Engineer: What is the target, and where does the binder sit on it?

Analyst: It is a DUF86 domain-containing protein from Acetobacteraceae, possibly just one domain. The site spans a loop and neighbouring helices.

Engineer: The target sequence is: MGRRGTRERLEDIRAAAEDALAFAGELDEAAFAVLAETDRRTYRALKNALAEIGEAVKLLPPDLLGRHPGVDWRGWAGLRDLVSHQYFSLELPRLRPAVADELPFLLAAVRAELGDATHEA

The starting nanobody, numbered sequentially, is: QVQLVETGGGLVQPGGSLRLSCAASGFNINDRYMGWARQVPGKGLEWVSYIKTFFNIEYQDSVKGRFTISRDNAKSTVYLQMNSLKPEDTAVYYCATSEADDDDDFEPDSWGQGTQVTVSS

Backbone model:
Amino acid sequence: MGRRGTRERLEDIRAAAEDALAFAGELDEAAFAVLAETDRRTYRALKNALAEIGEAVKLLPPDLLGRHPGVDWRGWAGLRDLVSHQYFSLELPRLRPAVADELPFLLAAVRAELGDATHEA
Amino acid sequence: QVQLVETGGGLVQPGGSLRLSCAASGFNINDRYMGWARQVPGKGLEWVSYIKTFFNIEYQDSVKGRFTISRDNAKSTVYLQMNSLKPEDTAVYYCATSEADDDDDFEPDSWGQGTQVTVSS
């Protein structure tokens, strides 16, 4: 098997972003902030999903990124390093806007590049 | 080429609120660090807040909990929501930007013209 293509990376990002929304997208600010204490399973799943997004975004071609200037690609690429932080659970309040506000922009861009115009969640 | 235009300043009573806007042109605001500094009468220029990515935001201690920086990538605009304003917040507020490197303090290389905020009875 050769190396992974851009399409496979986009599919990985879509799946991880949809997972992140499913895991934490309906949580209000207070519930999100204490997730590591109240639901460690979901916390670890969210952490992994964010790491997967960050890793895959780092491998996307620059021309693709340039087609979607409304996405904070630098921010998404940096999530791998953030989730590796020793005290990541303390960073959760900073990440609530990522899930609430930034994921829709990421998903719209990824779905457009994959050709998924129907927005089937 | 880089241009930053601040609006939203004015006269407000202590305890009041203002929202500053910074319209950026000539670059993609996701590719740079964006921030606010202020020139307090009789004192030097001091930083207020800056945003590196959607999850990496810093505030000067004296404004934490009262001021909120945000951005709207689609409008190429950075905001500073200023609540619970005090006479000590009276200053000319400048939007500023710097290159996005991984490790350094916010060291702006481009500045707006400034907008006056006056907090007085």
């Amino acid at each position: 098997m050769g190396r992974r293509g851009t399409r496979e990376r986009l599919e990985d990002i879509r799946a991880a972003a949809e997972d992140a929304l499913a895991f934490a997208g309906e949580l209000d600010e207070a519930a999100f902030a204490v997730l590591a204490e109240t639901d460690r399973r979901t916390y670890r799943a969210l952490k992994n999903a964010l790491a997967e997004i960050g890793e895959a975004v780092k491998l996307l071609p620059p021309d693709l990124l340039g087609r979607h200037p409304g996405v904070d690609w630098r921010g998404w690429a940096g999530l791998r390093d953030l989730v590796s932080h020793q005290y990541f659970s303390l960073e959760l309040p900073r990440l609530r806007p990522a899930v609430a506000d930034e994921l829709p922009f990421l998903l719209a861009a990824v779905r457009a590049e994959l050709g998924d115009a129907t927005h089937e969640a | 080429q880089v241009q930053l235009v601040e609006t939203g300043g004015g006269l407000v009573q202590p305890g009041g609120s203002l929202r500053l806007s910074c319209a950026a042109s000539g670059f993609n605001i996701n590719d740079r660090y964006m921030g606010w500094a202020r020139q307090v009468p009789g004192k030097g220029l001091e930083w207020v807040s800056y945003i590196k990515t959607f999850f990496n935001i810093e505030y000067q201690d004296s404004v934490k909990g009262r001021f909120t920086i945000s951005r709207d990538n689609a409008k190429s605009t950075v905001y500073l929501q200023m609540n619970s304003l005090k006479p000590e917040d009276t200053a000319v507020y400048y939007c500023a930007t710097s290159e996005a490197d991984d490790d350094d303090d916010f060291e702006p290389d481009s500045w707006g013209q400034g907008t006056q905020v006056t907090v007085s009875s």

How should I read the results?

Analyst: All structures and effects on binding are computed, not measured, and may be mistaken. Each variant is built on and compared with the best design so far, called the reference.

Engineer: Take glutamine in place of Thr53 and lysine in place of Phe54, both in CDR2. Thr53 rests against the target's Arg74 and Gly75. Phe54 lies among the target's Asp72, Gly75, Trp76, Leu79, Ala98 and Glu102, its backbone hydrogen-bonded to Asp72.

Analyst: The variant ranks far worse, with no reliable binding pose. Burying lysine's charge in a largely nonpolar pocket is probably costly, though glutamine may contribute.

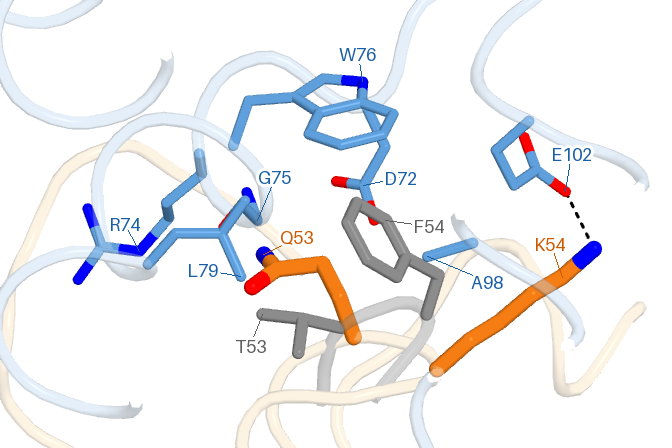
Glutamine at binder position 53 and lysine at 54 near the target's Arg74, Gly75 and Trp76, with old side chains gray, new ones orange and target residues blue. Only one of the repeated predictions is pictured each time, with dashes for its possible hydrogen bonds; the discussion ignores those that don't recur across predictions.

Engineer: What about just tyrosine in place of Phe54, in that same pocket?

Analyst: Predicted affinity decreases sharply, and the model cannot place the binder with confidence. Tyrosine adds only a hydroxyl, so the pocket probably lacks room or a partner for it.

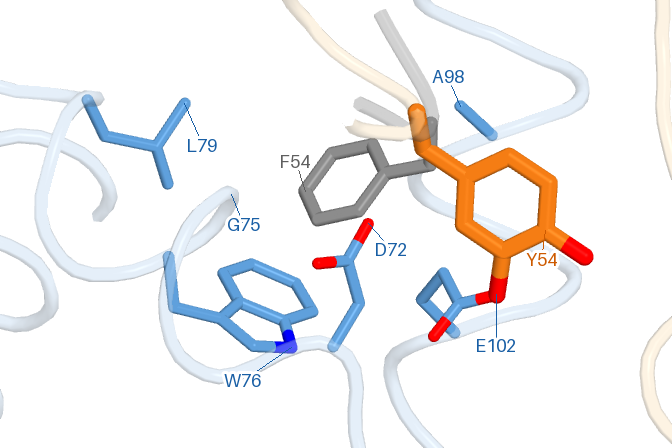
Tyrosine in place of Phe54, with the target's Trp76, Leu79 and Ala98.

Engineer: Next is methionine in place of Phe54, with serine in place of Asn30. That CDR1 asparagine hydrogen-bonds to the target's backbone at Pro69 and Val71 and touches Asp72.

Analyst: This pair underperforms badly in silico and yields no dependable pose. Flexible methionine may fill the pocket less well than a flat ring, and serine may be too short to reach the loop.

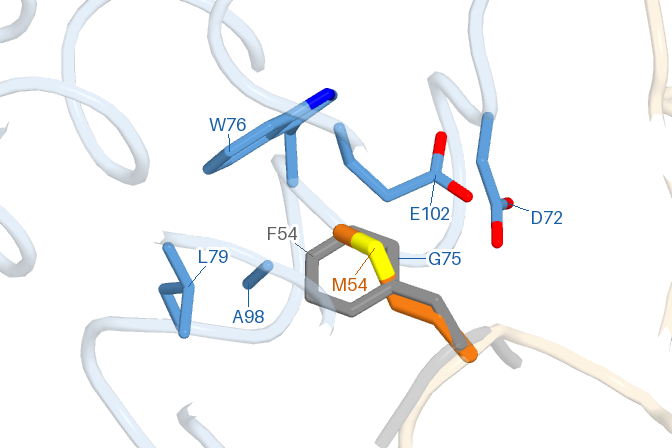
Methionine in place of Phe54, beside the target's Gly75, Trp76 and Leu79.

Engineer: Suppose lysine in place of Phe54 comes with glycine in place of Ala100, a CDR3 residue touching the target's Arg74?

Analyst: That is predicted to diminish binding greatly, and the pose is again uncertain. Lysine in the pocket is the likely problem, although glycine also removes a methyl group beside Arg74.

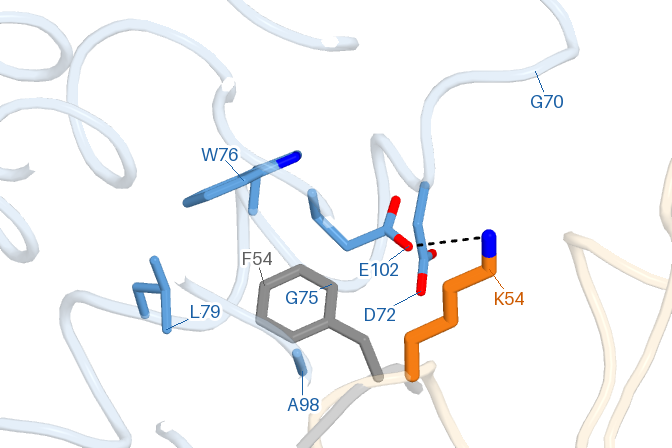
Lysine in place of Phe54, among the target's Asp72, Trp76 and Glu102.

Engineer: Consider proline in place of Ala100 and tryptophan in place of Phe55. The CDR2 phenylalanine covers the target's Gly75, Gly78, Leu79, Leu82 and Leu95.

Analyst: The variant ranks better and becomes the reference. Trp55 covers the same patch, hydrogen-bonds to Gly75's backbone, and reaches the target's Arg94, bonding to it through its own backbone. Pro100 still touches Arg74, while Phe54 loses contact with Leu79. Target glycines leave room for a broad ring, which may suit tryptophan, and proline may stiffen CDR3. Either mutation could account for the gain.

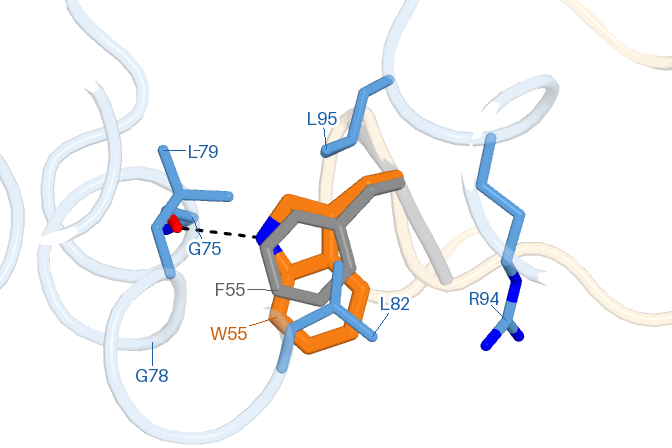
Tryptophan in place of Phe55, with the target's Gly75, Gly78, Leu79 and Arg94.

Engineer: And phenylalanine in place of Trp55 on that patch, plus leucine in place of Asn56, which only grazes the target's Arg94?

Analyst: Predicted affinity decreases steeply. Phe55 keeps the backbone bond to Arg94 but loses the packing against it and the hydrogen bond to Gly75. Leu56 finds no lasting contact. Tryptophan's larger ring and NH group may matter, though leucine could carry its own cost.

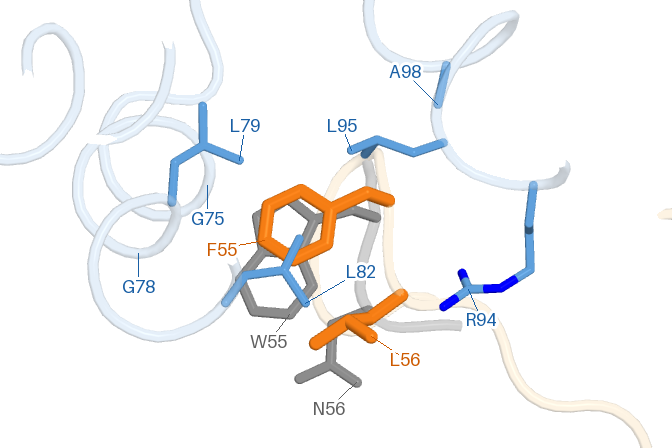
Phenylalanine at binder position 55 and leucine at 56, near the target's Gly75, Leu79 and Arg94.

Engineer: How about arginine in place of Tyr33, which brushes the target's Arg74 from CDR1, and glycine in place of Thr53, which sits against Arg74 and Gly75?

Analyst: The result ranks far worse, without a credible pose. The new arginine may repel Arg74, while glycine removes packing and could loosen CDR2.

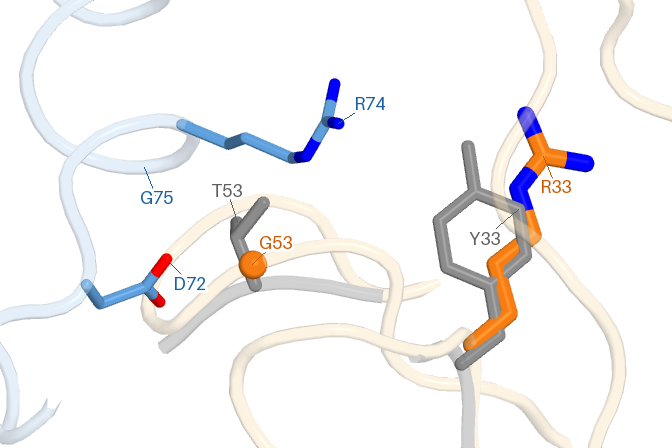
Arginine at binder position 33 and glycine at 53, beside the target's Arg74 and Gly75.

Engineer: Now lysine in place of Asn28 and glutamine in place of Asn30. In the reference, both CDR1 asparagines hydrogen-bond to the target's backbone at Pro69. Asn30 also bonds to Gly70, touches Asp72, and bonds through its own backbone to Arg74.

Analyst: The variant underperforms in silico. Lys28 touches Pro69 without a hydrogen bond, Gln30 engages only Pro69, and Trp55 loses its backbone bond to the target's Arg94. These longer polar side chains seem to fit the loop less well.

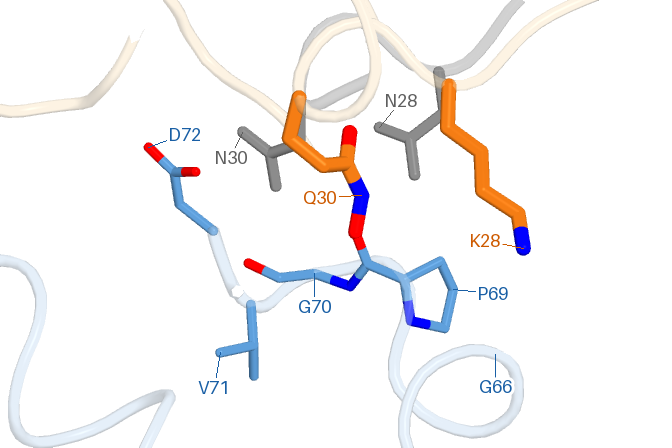
Lysine at binder position 28 and glutamine at 30, along the target's Pro69, Gly70 and Asp72.

Engineer: What does tyrosine in place of Asn30 do alone, at that same loop?

Analyst: It is predicted to boost binding, so it joins the reference. Tyr30 gives up the side-chain hydrogen bonds, lies against the target's Gly70, Val71 and Asp72, and keeps the backbone bond to Arg74. The binder's framework Asn73 gains a bond to Pro69's backbone. Covering this stretch of loop apparently outweighs the lost polar contacts.

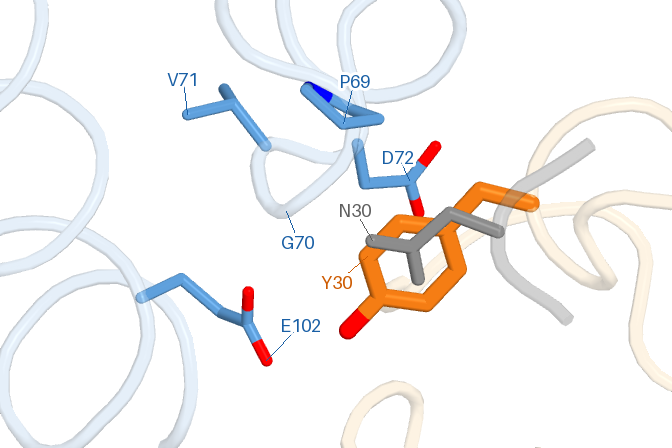
Tyrosine in place of Asn30, with the target's Gly70, Val71 and Asp72.

Engineer: Take phenylalanine in place of Trp55, on the glycine and leucine patch, with glycine in place of Pro100, which touches the target's Arg74.

Analyst: Together they rank far worse. Phe55 loses the Gly75 hydrogen bond and the Leu95 contact, though its backbone bonds to Arg94. Gly100 scarcely reaches Arg74, and the binder's Lys52 loses its backbone bond to that arginine. Small gains at the target's loop apparently cannot offset a smaller ring and a more flexible CDR3.

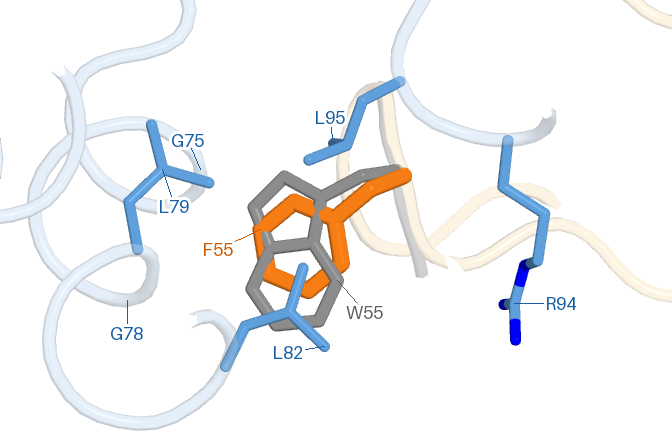
Phenylalanine in place of Trp55, over the target's Gly75, Leu79 and Leu95.

Engineer: What about methionine in place of Phe54, in the pocket by the target's Trp76, and aspartate in place of Pro100, against its Arg74?

Analyst: Predicted affinity decreases greatly. Asp100 forms a salt bridge with Arg74, while Met54 keeps its backbone bond to Asp72 but stops packing against it. An exposed salt bridge may be worth too little to repay the loss of the aromatic ring, the proline, or both.

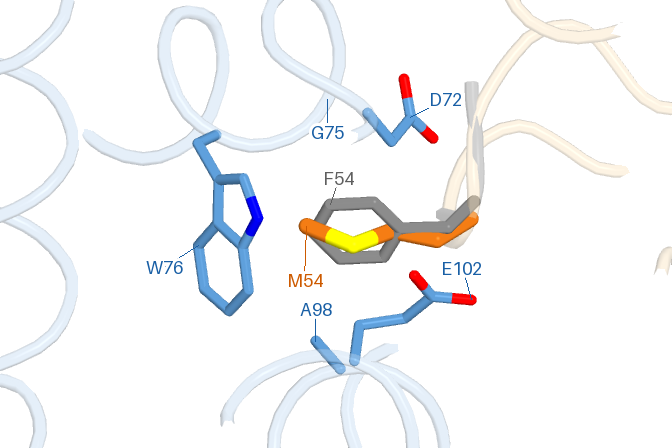
Methionine in place of Phe54, near the target's Asp72, Trp76 and Ala98.

Engineer: Next, phenylalanine in place of Asp31, which skims the target's Arg74, and glutamate in place of Thr53, which contacts Arg74 and Gly75.

Analyst: The variant underperforms heavily in silico, and no trustworthy pose emerges. Despite its complementary charge, glutamate may be too long for this spot, and phenylalanine removes a negative charge near Arg74.

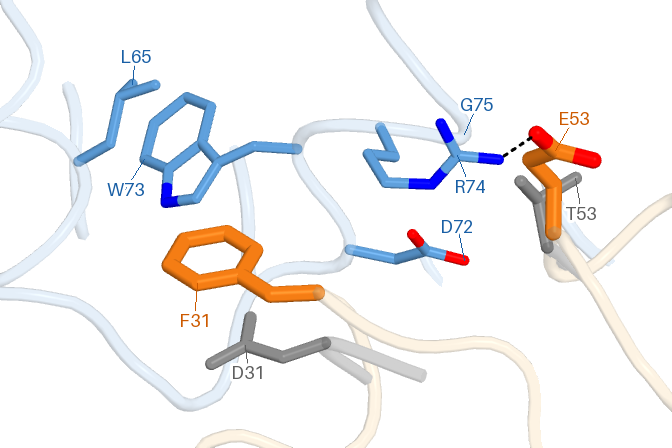
Phenylalanine at binder position 31 and glutamate at 53, near the target's Trp73, Arg74 and Gly75.

Engineer: Suppose we have glutamine in place of Asn28, which bonds to the target's Pro69 backbone, and phenylalanine in place of Tyr30, which covers its Gly70 to Asp72?

Analyst: That ranks worse. Gln28 bonds to the target's Gly66 backbone instead, and Phe30 shifts to its Leu65, Pro69 and Trp73. Binder residues 30 and 52 lose their backbone bonds to Arg74, and Asn73 trades its Pro69 bond for contact with Gly70. CDR1 seems to slip along the target, and either mutation could be responsible.

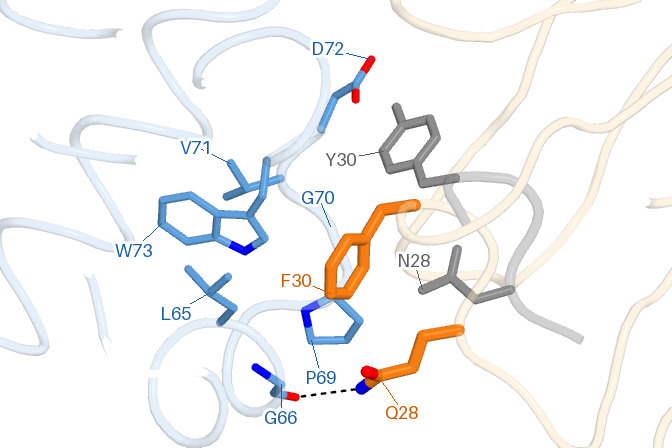
Glutamine at binder position 28 and phenylalanine at 30, with the target's Leu65, Gly66, Pro69 and Trp73.

Engineer: And lysine in place of Arg32, at the fringe of the target's Arg74, with isoleucine in place of Phe54 in the pocket?

Analyst: The pair is predicted to diminish binding severely. Lys32 makes no stable contact, while Ile54 touches the same residues as phenylalanine, so its contacts do not explain the drop. Nearby, the binder's Lys52 and Thr53 let go of Arg74, and Trp55 stops packing on Gly75. Branched isoleucine may unsettle CDR2.

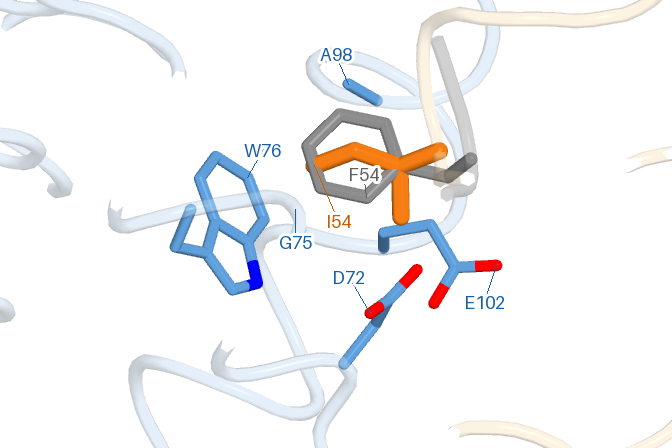
Isoleucine in place of Phe54, among the target's Gly75, Trp76 and Ala98.

Engineer: Consider leucine in place of Tyr30, against the target's Gly70 to Asp72, and phenylalanine in place of Ile57, a CDR2 residue just within reach of its Arg94.

Analyst: This variant outperforms the reference in silico, and both mutations are kept. Leu30 preserves tyrosine's contacts, while Phe57 packs against Arg94 and bonds to it through its backbone. The binder's Glu58 gains a salt bridge with Arg94 and Phe54 regains Leu79, though Asn73 loses its Pro69 bond. An aromatic ring suits arginine's flat, charged group, which may explain the gain, but neither mutation appears alone.

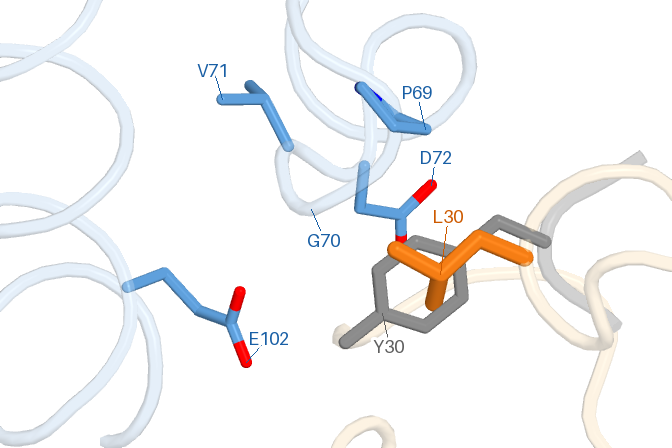
Leucine in place of Tyr30, beside the target's Gly70, Val71 and Asp72.

Engineer: Which design is best overall?

Analyst: That last one, carrying Leu30, Trp55, Phe57 and Pro100. It ranks far better than the start, with a confidently predicted interface. Its sequence is: QVQLVETGGGLVQPGGSLRLSCAASGFNILDRYMGWARQVPGKGLEWVSYIKTFWNFEYQDSVKGRFTISRDNAKSTVYLQMNSLKPEDTAVYYCATSEPDDDDDFEPDSWGQGTQVTVSS

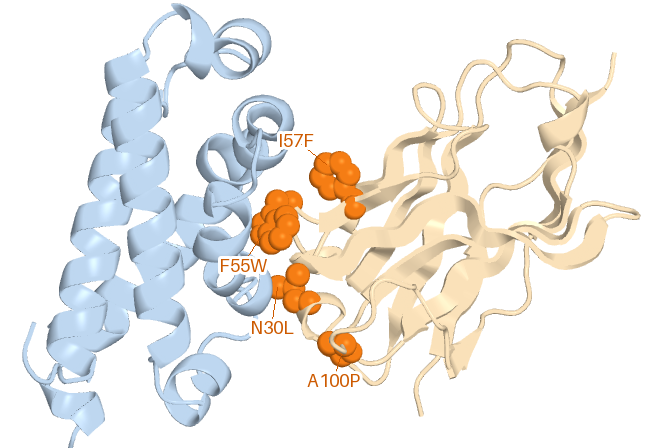
The final complex, with the target pale blue, the binder pale orange and side chains that differ from the start as orange spheres.

Engineer: So what does this target want from a binder?

Analyst: The predictions favor an interface centred on CDR2: Phe54 in the pocket by the target's Trp76, Trp55 across its glycine and leucine patch, and Phe57 with Glu58 at its Arg94. The target's Arg74 is met by compact Thr53 and Pro100, plus Tyr33 and Lys52's backbone. At the target's loop, they favor Asn28 bonding to the backbone, leucine or tyrosine packing from position 30, and framework Arg71 pairing with Asp72.

They argue against replacing Phe54, even with tyrosine. With less certainty, since these mutations come in pairs, they also disfavor shrinking Trp55, lengthening Asn28, changing Thr53, or putting glycine or aspartate at position 100.